# Mutating a minibinder against a Staphylococcus pathogenicity island protein

Target sequence: MDNRHLKNLIVDYIENNKGTSFVELESIFVREGYDYKGQVAFANAEYPNILYWSGWNQEAMDIIIELINDKVIDIEQCLEEVYLIDGKCLKYPLPKNNISDEKEYWIPIVFNSVKEAIK

Starting binder: GVIYRRGDRYIEKLDNGFANVYPEEPEPDPFEVVDLKNLDEIIEFLKERGLSEEDFERALEVLKELLEARKAQ

A model of the two together, with the target as the first chain:
């Protein structure tokens, strides 16, 4: 599968759908016949027990990482209900004021397009 | 990035504030992804969060608003 094609489809989708979830991106992968499933979770670097999403292979996660690095998209915390209506979520609790190093937490996020005129 | 181990996970820190996390050994169900096939399962999941009655009603209203917004697209 040509990752450049996938990347373009993802960018186009996010540009037209403010607040795109990981589940919406999975639908793009399925439609294109791309096997995204794997063992990688996307997490916070300072608190890597805070997970944003999981279950992708590295190649698929690298697509999102590269778009973030290139400032094409950015992330925004969202309500968990966004994922609930999309039909998929992480089991972990949402963090509150006191985060334990011994537990995993989920912070739901969505993607937005980084456009010069609207930033 | 810096790769280190925490428990039974490898952490690869990226230079953008994020990290890749993966198990030392492949797992059949890594990182607890949950599928919710219908509204009943969504409501049951919310009940398991242990929300107050007020917060549960607010969550239901949020779900309603989000479903309406998706239909309008």
């Amino acid at each position: 599968m040509d990752n450049r094609h996938l990347k373009n489809l993802i960018v186009d989708y996010i540009e037209n759908n403010k607040g795109t979830s990981f589940v919406e991106l999975e639908s793009i992968f399925v439609r294109e016949g791309y096997d995204y499933k794997g063992q990688v979770a996307f997490a916070n670097a300072e608190y890597p027990n805070i997970l944003y999403w999981s279950g992708w292979n590295q190649e698929a996660m690298d697509i999102i990482i590269e778009l973030i690095n290139d400032k094409v998209i950015d992330i925004e915390q969202c309500l968990e209900e966004v994922y609930l209506i999309d039909g998929k979520c992480l089991k972990y609790p949402l963090p509150k004021n006191n985060i334990s190093d011994e537990k995993e937490y989920w912070i739901p996020i969505v993607f937005n397009s980084v456009k010069e005129a609207i930033k | 990035g810096v790769i280190y181990r925490r428990g039974d996970r490898y952490i690869e820190k990226l230079d953008n504030g994020f990290a890749n996390v993966y198990p030392e050994e492949p797992e059949p169900d890594p990182f607890e992804v949950v599928d919710l096939k219908n509204l009943d399962e969504i409501i049951e999941f919310l009940k398991e969060r242990g929300l107050s009655e007020e917060d549960f009603e607010r969550a239901l209203e949020v779900l309603k608003e989000l479903l309406e917004a998706r239909k309008a697209q």

All structures and outcomes here are computed predictions, and no binding was measured.

## Step 1: phenylalanine 18 to leucine, proline 30 to histidine, leucine 36 to asparagine

Binder Phe18 nestles among target Phe42, Tyr52, Ile68 and Ile75, while the loop residues Pro30 and Leu36 meet target Gln39 and Gly87, respectively. Is binding better or worse than with the parent sequence, meaning the best design so far?

Prediction: Far worse. Leu18 loses target Ile75, His30 shifts to target Lys91 and Tyr92, and Asn36 gives up a backbone hydrogen bond to target Gly87. Leucine may underfill the pocket, but any of the three could be responsible.

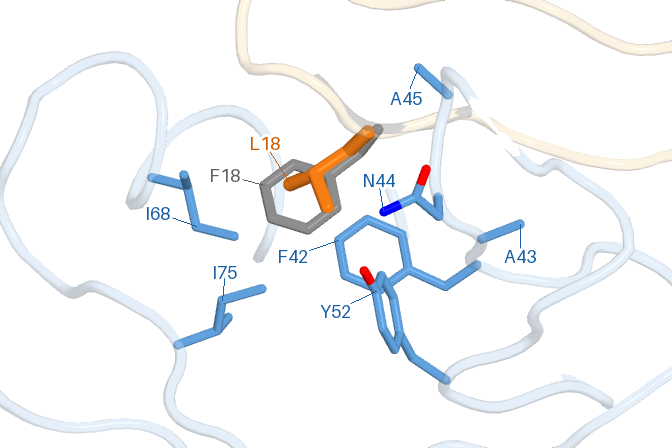
Phenylalanine 18 to leucine (old side chain gray, new orange) near target Phe42, Tyr52, Ile68 and Ile75 (blue). The close-ups each come from a single predicted structure, whose polar contacts are dashed; the text goes by what most predictions agree on, which may be fewer bonds.

## Step 2: glutamate 27 to serine, leucine 46 to tyrosine

The backbone of binder Glu27 hydrogen-bonds to target Gln39, and Leu46, in the binder's first helix, rests on target Leu84. Do these mutations disrupt association?

Prediction: Yes, severely. Both contacts survive and Tyr46 bonds to target Glu81, but binder Val62 leaves target Leu79. The larger ring may crowd the helices, though its effect is not isolated.

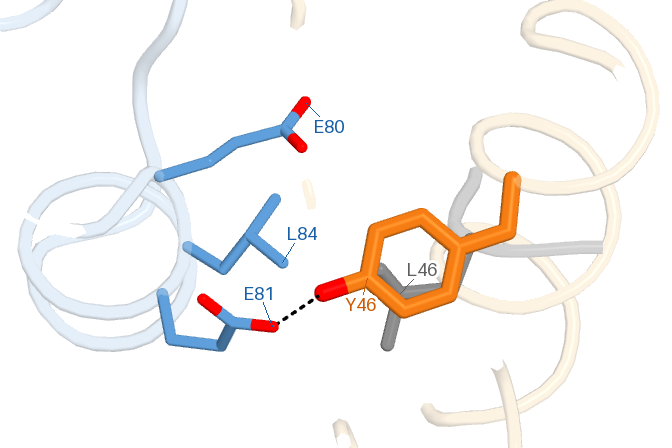
Leucine 46 to tyrosine beside target Glu80, Glu81 and Leu84.

## Step 3: phenylalanine 18 to lysine, proline 30 to phenylalanine

Binder Phe18 occupies its hydrophobic pocket, and Pro30 touches target Gln39. A colleague expects this variant to bind more poorly. Is that so?

Prediction: Yes, much more poorly. Phe30 still meets target Gln39, but Lys18 finds no lasting partner and the binder shifts. The cost of burying a charge is a likely contributor.

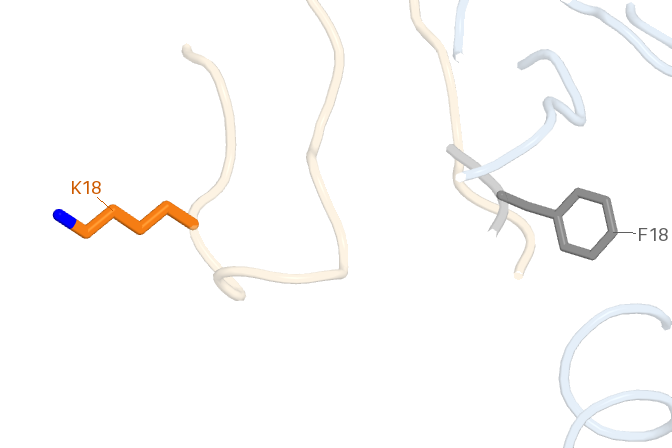
Phenylalanine 18 to lysine, with the old binder overlaid on the new pose and no target residue close enough to draw.

## Step 4: phenylalanine 18 to tryptophan

Only the binder's pocket residue changes, on its third strand. With a larger ring, does the binder hold the target better or worse?

Prediction: Worse. Trp18 keeps the old partners and also reaches target Ile109 and Phe111. Extra contacts need not mean a better fit, and the pocket seems sized for phenylalanine.

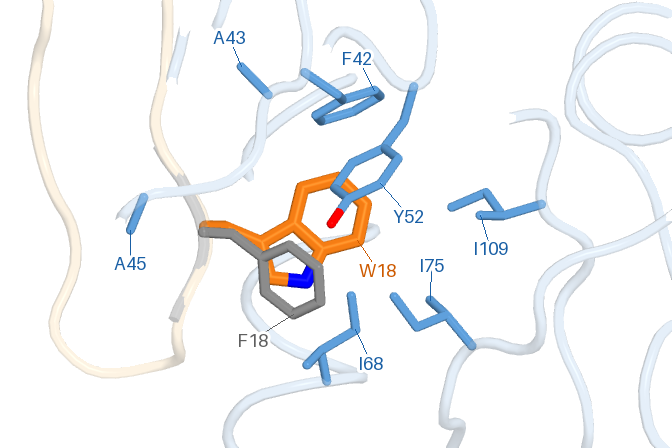
Phenylalanine 18 to tryptophan among target Phe42, Tyr52, Ile68, Ile75 and Ile109.

## Step 5: phenylalanine 31 to tyrosine, valine 34 to glutamine, phenylalanine 45 to asparagine

Binder Phe31 touches target Ala41, Leu51 and Ser54. Val34 pairs with the backbone of target Cys89, and Phe45 covers target Leu84 and Cys89. Do the mutations disrupt association?

Prediction: Yes, it weakens. Tyr31 leaves target Leu51 and bonds to target Gln39, Gln34 keeps its pairing, and Asn45 hardly reaches its partners. Lost hydrophobic packing at 31 or 45 may be the cause.

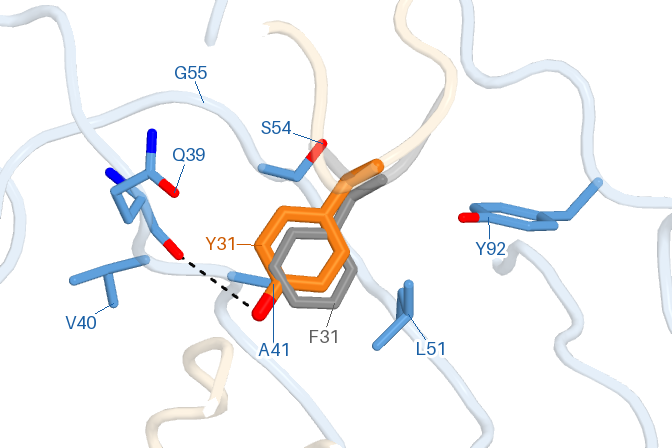
Phenylalanine 31 to tyrosine near target Gln39, Ala41, Leu51 and Ser54.

## Step 6: phenylalanine 18 to tyrosine, phenylalanine 45 to leucine

These binder rings sit in the target's Phe42 pocket and over its Leu84 and Cys89, respectively. Is a colleague justified in expecting poorer binding?

Prediction: Yes, binding is poorer. Tyr18 retains the pocket contacts, whereas Leu45 only grazes the target. A buried hydroxyl, thinner packing at 45, or both could explain it.

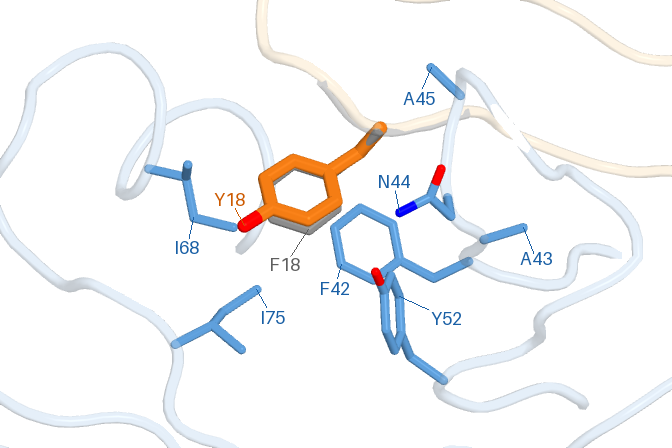
Phenylalanine 18 to tyrosine among target Phe42, Tyr52, Ile68 and Ile75.

## Step 7: glutamate 32 to lysine

Glu32, in a binder loop, pairs with the backbone of target Lys91 and lies against that residue and target Tyr92. With this charge reversed, does the variant bind the target better or worse than the parent sequence?

Prediction: Better, and Lys32 enters the parent sequence. Its own contacts are unchanged, but salt bridges appear from binder Glu48 to target Lys91 and from binder Arg9 to target Glu104. The benefit may be indirect, with lysine here favoring charge pairing elsewhere.

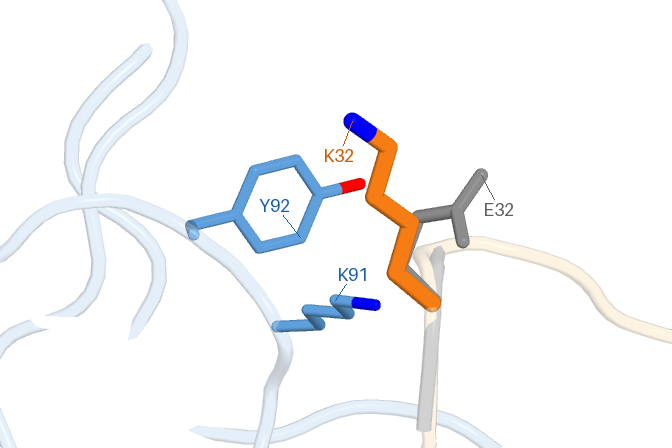
Glutamate 32 to lysine beside target Lys91 and Tyr92.

## Step 8: glycine 17 to isoleucine, isoleucine 42 to phenylalanine

Gly17, in a binder loop, shares a backbone hydrogen bond with target Ala45, and binder Ile42 leans on target Leu84. Does this pair disrupt association?

Prediction: Yes, severely. The binder can no longer be placed reliably, so contacts offer no explanation. The loop may need glycine's flexibility, or the helix may lack room for a ring.

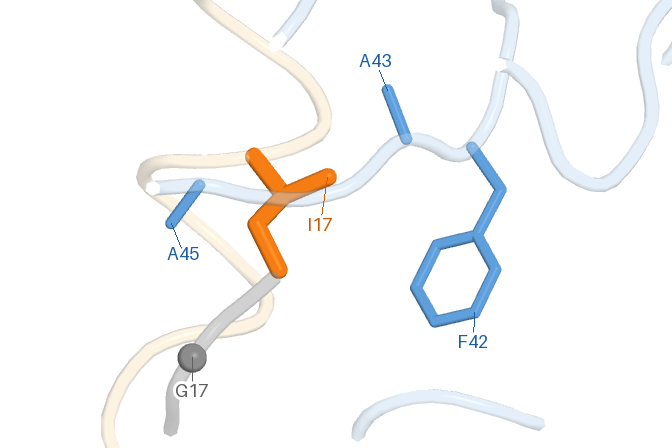
Glycine 17 to isoleucine, overlaid on the earlier pose, near target Phe42, Ala43 and Ala45.

## Step 9: arginine 49 to tryptophan

From the binder's first helix, Arg49 forms a salt bridge with target Glu80, bonds to the backbone of target Tyr92 and touches target Leu94. Does the variant bind more poorly, as a colleague suspects?

Prediction: Yes, by a wide margin. Trp49 merely rests against target Glu80. A neutral ring apparently cannot replace arginine's charge and hydrogen bonding.

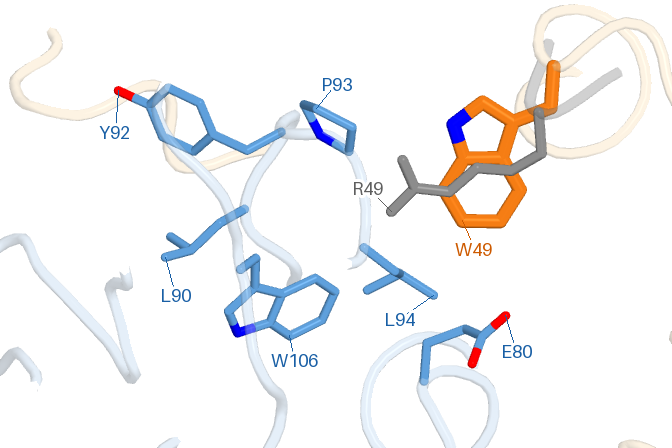
Arginine 49 to tryptophan near target Glu80, Tyr92 and Leu94.

## Step 10: proline 23 to leucine, lysine 32 to aspartate

Binder Pro23 contacts target Gln39, and Lys32 lies along target Lys91 and Tyr92. Does the double mutant bind better or worse than the parent sequence?

Prediction: Worse. Leu23 only brushes its partner. Asp32 keeps the local contacts, but the bridge from binder Glu48 to target Lys91 disappears. This fits an acid being unfavorable at 32, though losing proline may also matter.

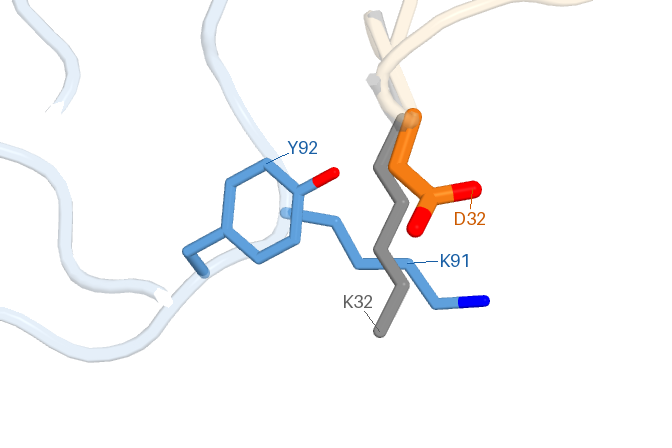
Lysine 32 to aspartate beside target Lys91 and Tyr92.

## Step 11: valine 21 to isoleucine, tyrosine 22 to lysine

On the binder's third strand, Val21 pairs with the backbone of target Ala41, while Tyr22 touches target Val40 and bonds to target Gln58. Do these mutations disrupt association?

Prediction: No, they promote it, and both join the parent sequence. Ile21 adds packing against target Ala43 and Pro48, and Lys22 preserves tyrosine's contacts. Isoleucine's extra carbon plausibly fills a gap, although neither mutation is tested alone.

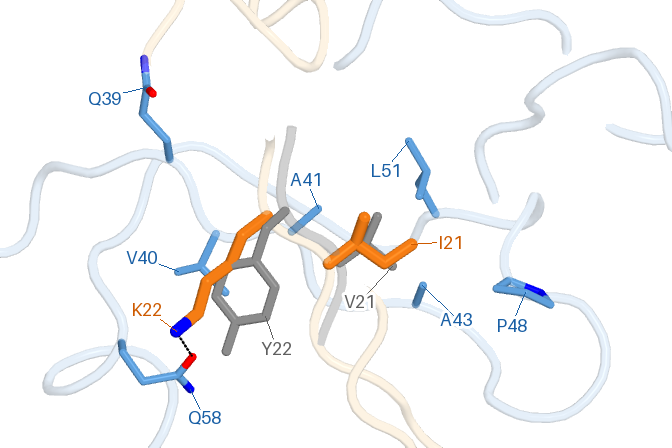
Valine 21 to isoleucine and tyrosine 22 to lysine near target Val40, Ala43, Pro48 and Gln58.

## Step 12: glutamate 12 to lysine, arginine 49 to glycine

Binder Glu12 skims target Gln58, whereas Arg49 bridges to target Glu80. A colleague expects weaker binding. Would you agree?

Prediction: Yes, it is far weaker, and no dependable arrangement of the complex emerges. Glycine cannot make the salt bridge and may loosen the helix, though Lys12 could contribute too.

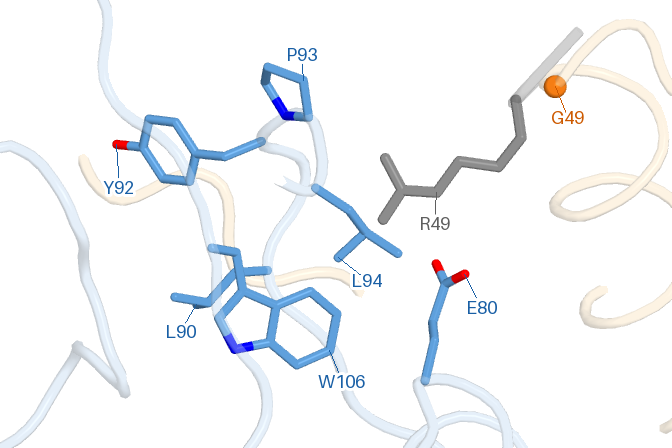
Arginine 49 to glycine near target Glu80, Tyr92 and Leu94.

## Step 13: aspartate 35 to glutamate

Asp35, on the binder's fourth strand, has only glancing contact with target Gly87 and Lys88. Is binding better or worse with a longer acid?

Prediction: Neither; it looks about equal, and the parent sequence stands. Glu35 reaches target Lys88, but this contact seems to add little.

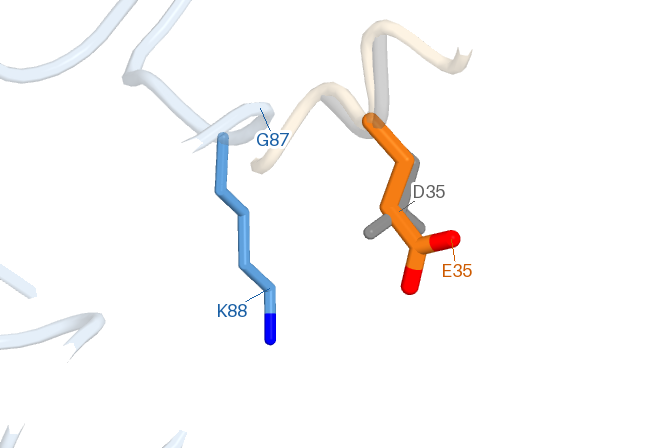
Aspartate 35 to glutamate beside target Gly87 and Lys88.

## Step 14: isoleucine 11 to valine

Ile11, on the binder's second strand, sits against target Pro48. Does shortening it disrupt association?

Prediction: No, association is essentially unaffected, and Ile11 stays. Valine keeps the contact, suggesting that either branched side chain suffices. A new bridge from binder Arg6 to target Glu104 brings no evident gain.

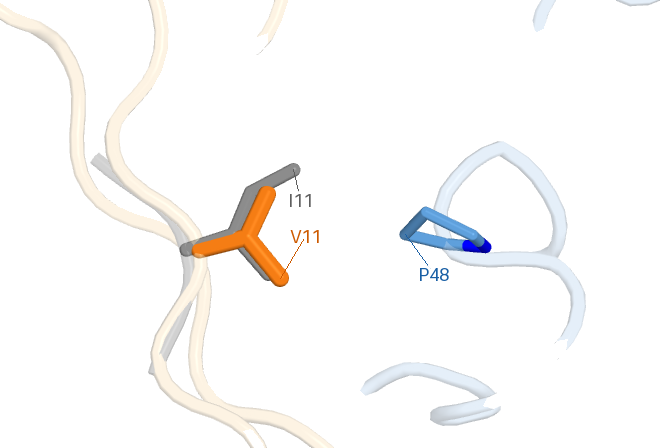
Isoleucine 11 to valine beside target Pro48.

## Step 15: lysine 22 to asparagine, lysine 32 to tryptophan, leucine 66 to phenylalanine

Binder Lys22 meets target Val40 and Gln58, Lys32 meets target Lys91 and Tyr92, and Leu66 covers target Glu81, Val82 and Ile85. Is it true, as a colleague thinks, that binding suffers?

Prediction: Yes, greatly. Asn22 nearly loses contact, Trp32 moves its backbone bond to target Cys89, and Phe66 retains only target Ile85. Binder Glu48 also loses its salt bridge. The damage may be spread across all three sites.

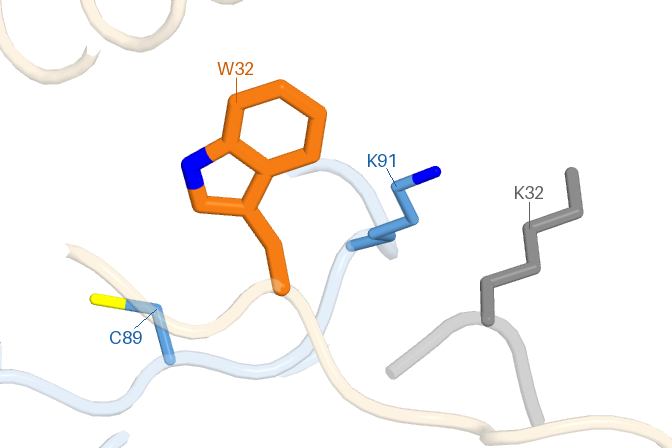
Lysine 32 to tryptophan near target Cys89 and Lys91, with the old binder overlaid on the new pose.

## Step 16: leucine 67 to methionine

Leu67, in the binder's second helix, touches target Ile85. With methionine in its place, does the binder hold the target more tightly or more loosely?

Prediction: Neither; binding is comparable, so the parent sequence is unchanged. Met67 makes the same contact, probably because the two side chains are similarly sized and nonpolar.

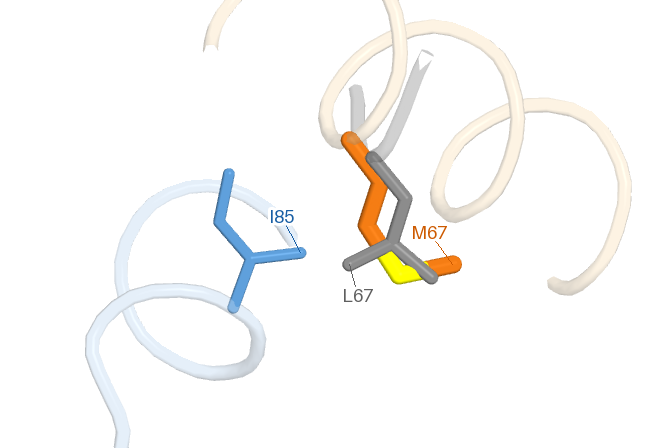
Leucine 67 to methionine beside target Ile85.

## Step 17: lysine 22 to histidine, proline 26 to tyrosine, arginine 49 to tyrosine

Binder Lys22 contacts target Val40 and Gln58, Pro26 grazes target Gln39, and Arg49 pairs with target Glu80. Do these mutations disrupt association?

Prediction: Yes, severely. His22 keeps its contacts and Tyr26 settles on target Gln39. Tyr49 lies along target Lys91, Tyr92 and Pro93 without the salt bridge. Given step 9, that loss is the likeliest cause.

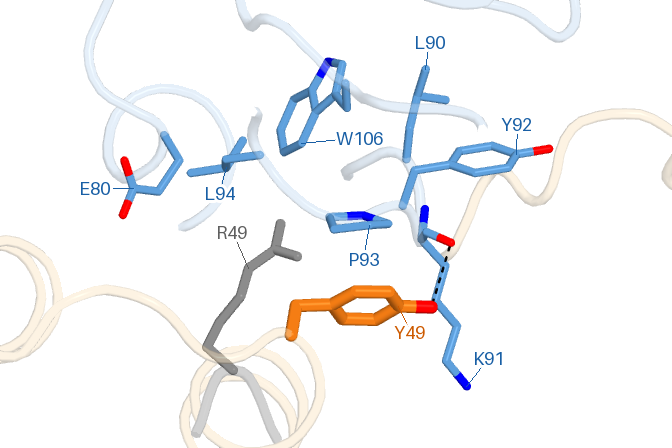
Arginine 49 to tyrosine near target Glu80, Lys91, Tyr92 and Pro93.

## Step 18: aspartate 35 to tryptophan

Binder Asp35 scarcely reaches target Gly87 and Lys88. A colleague thinks the tryptophan variant binds more poorly. What is your opinion?

Prediction: It does bind more poorly, even though Trp35 lies against target Lys88. Since glutamate is tolerated, an acid may suit this spot beside a positive charge better than a bulky ring does.

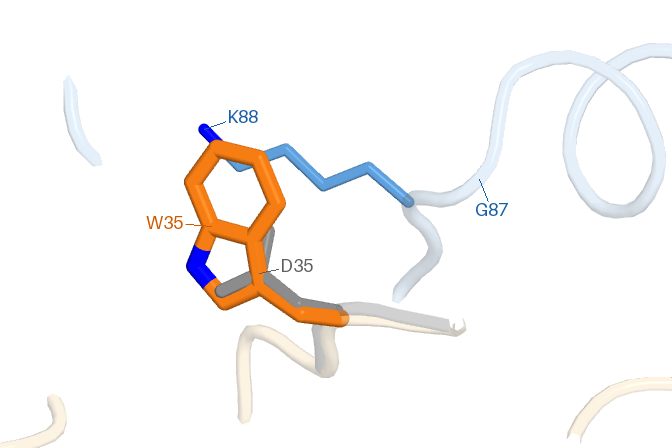
Aspartate 35 to tryptophan beside target Gly87 and Lys88.

## Step 19: asparagine 20 to leucine, aspartate 29 to asparagine, leucine 67 to methionine

Asn20, on the binder's third strand, touches target Val40. Binder Asp29 has no stable partner, and Leu67 meets target Ile85. Does the triple mutant bind better or worse than the parent sequence?

Prediction: Better, and all three are kept. Leu20 spans target Val40, Phe42, Met61 and Ile65, Asn29 just brushes target Gln39, and Met67 keeps its contact. Methionine alone changes little in step 16, so leucine covering a hydrophobic patch is the likeliest reason, though Asn29 cannot be excluded.

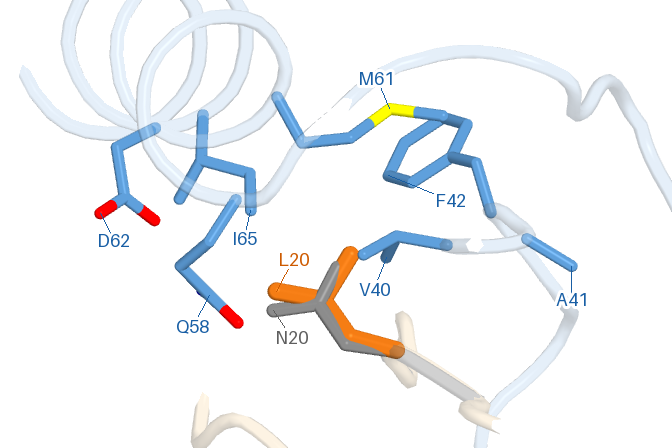
Asparagine 20 to leucine near target Val40, Phe42, Met61 and Ile65.

## The final design and what this target wants

The best design comes from step 19 and is predicted to bind far better than the starting binder. It carries asparagine 20 to leucine, valine 21 to isoleucine, tyrosine 22 to lysine, aspartate 29 to asparagine, glutamate 32 to lysine and leucine 67 to methionine.

Final sequence: GVIYRRGDRYIEKLDNGFALIKPEEPEPNPFKVVDLKNLDEIIEFLKERGLSEEDFERALEVLKELMEARKAQ

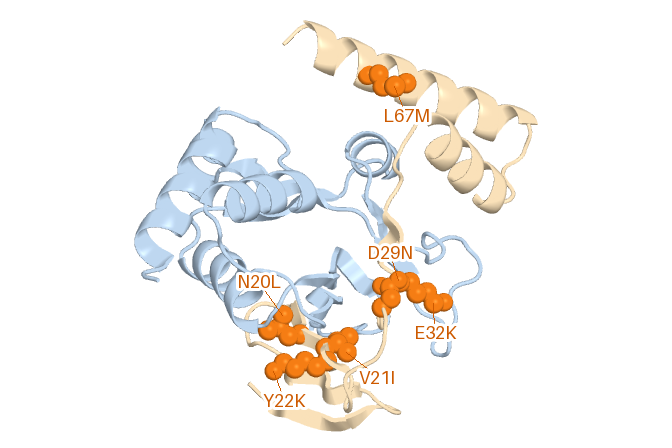
The final complex, with the target pale blue, the binder pale orange and side chains that differ from the start as orange spheres.

The predictions favor a binder that pairs its backbone with two stretches of the target, Ala41 to Ala45 and Gly87 to Lys91. Along the first, they favor phenylalanine at binder position 18, with aliphatic side chains at 20 and 21 to cover the neighboring nonpolar surface. Along the second, they favor lysine over an acid at 32 and either acid over tryptophan at 35.

In the binder's helices, they favor Arg49 opposite target Glu80, and hydrophobic residues at 42, 45, 46 and 66 against target Leu84 and Ile85. Binder positions 11 and 67 tolerate conservative swaps.

The clearest things to avoid are tryptophan at 18, 35 or 49, each predicted to be unfavorable by itself. Combined mutations also caution, less directly, against other replacements at 18 and 49, smaller residues at 45, and added bulk at 17, 42, 46 or 66. Across these predictions, matching the size and charge of a site matters more than adding contacts.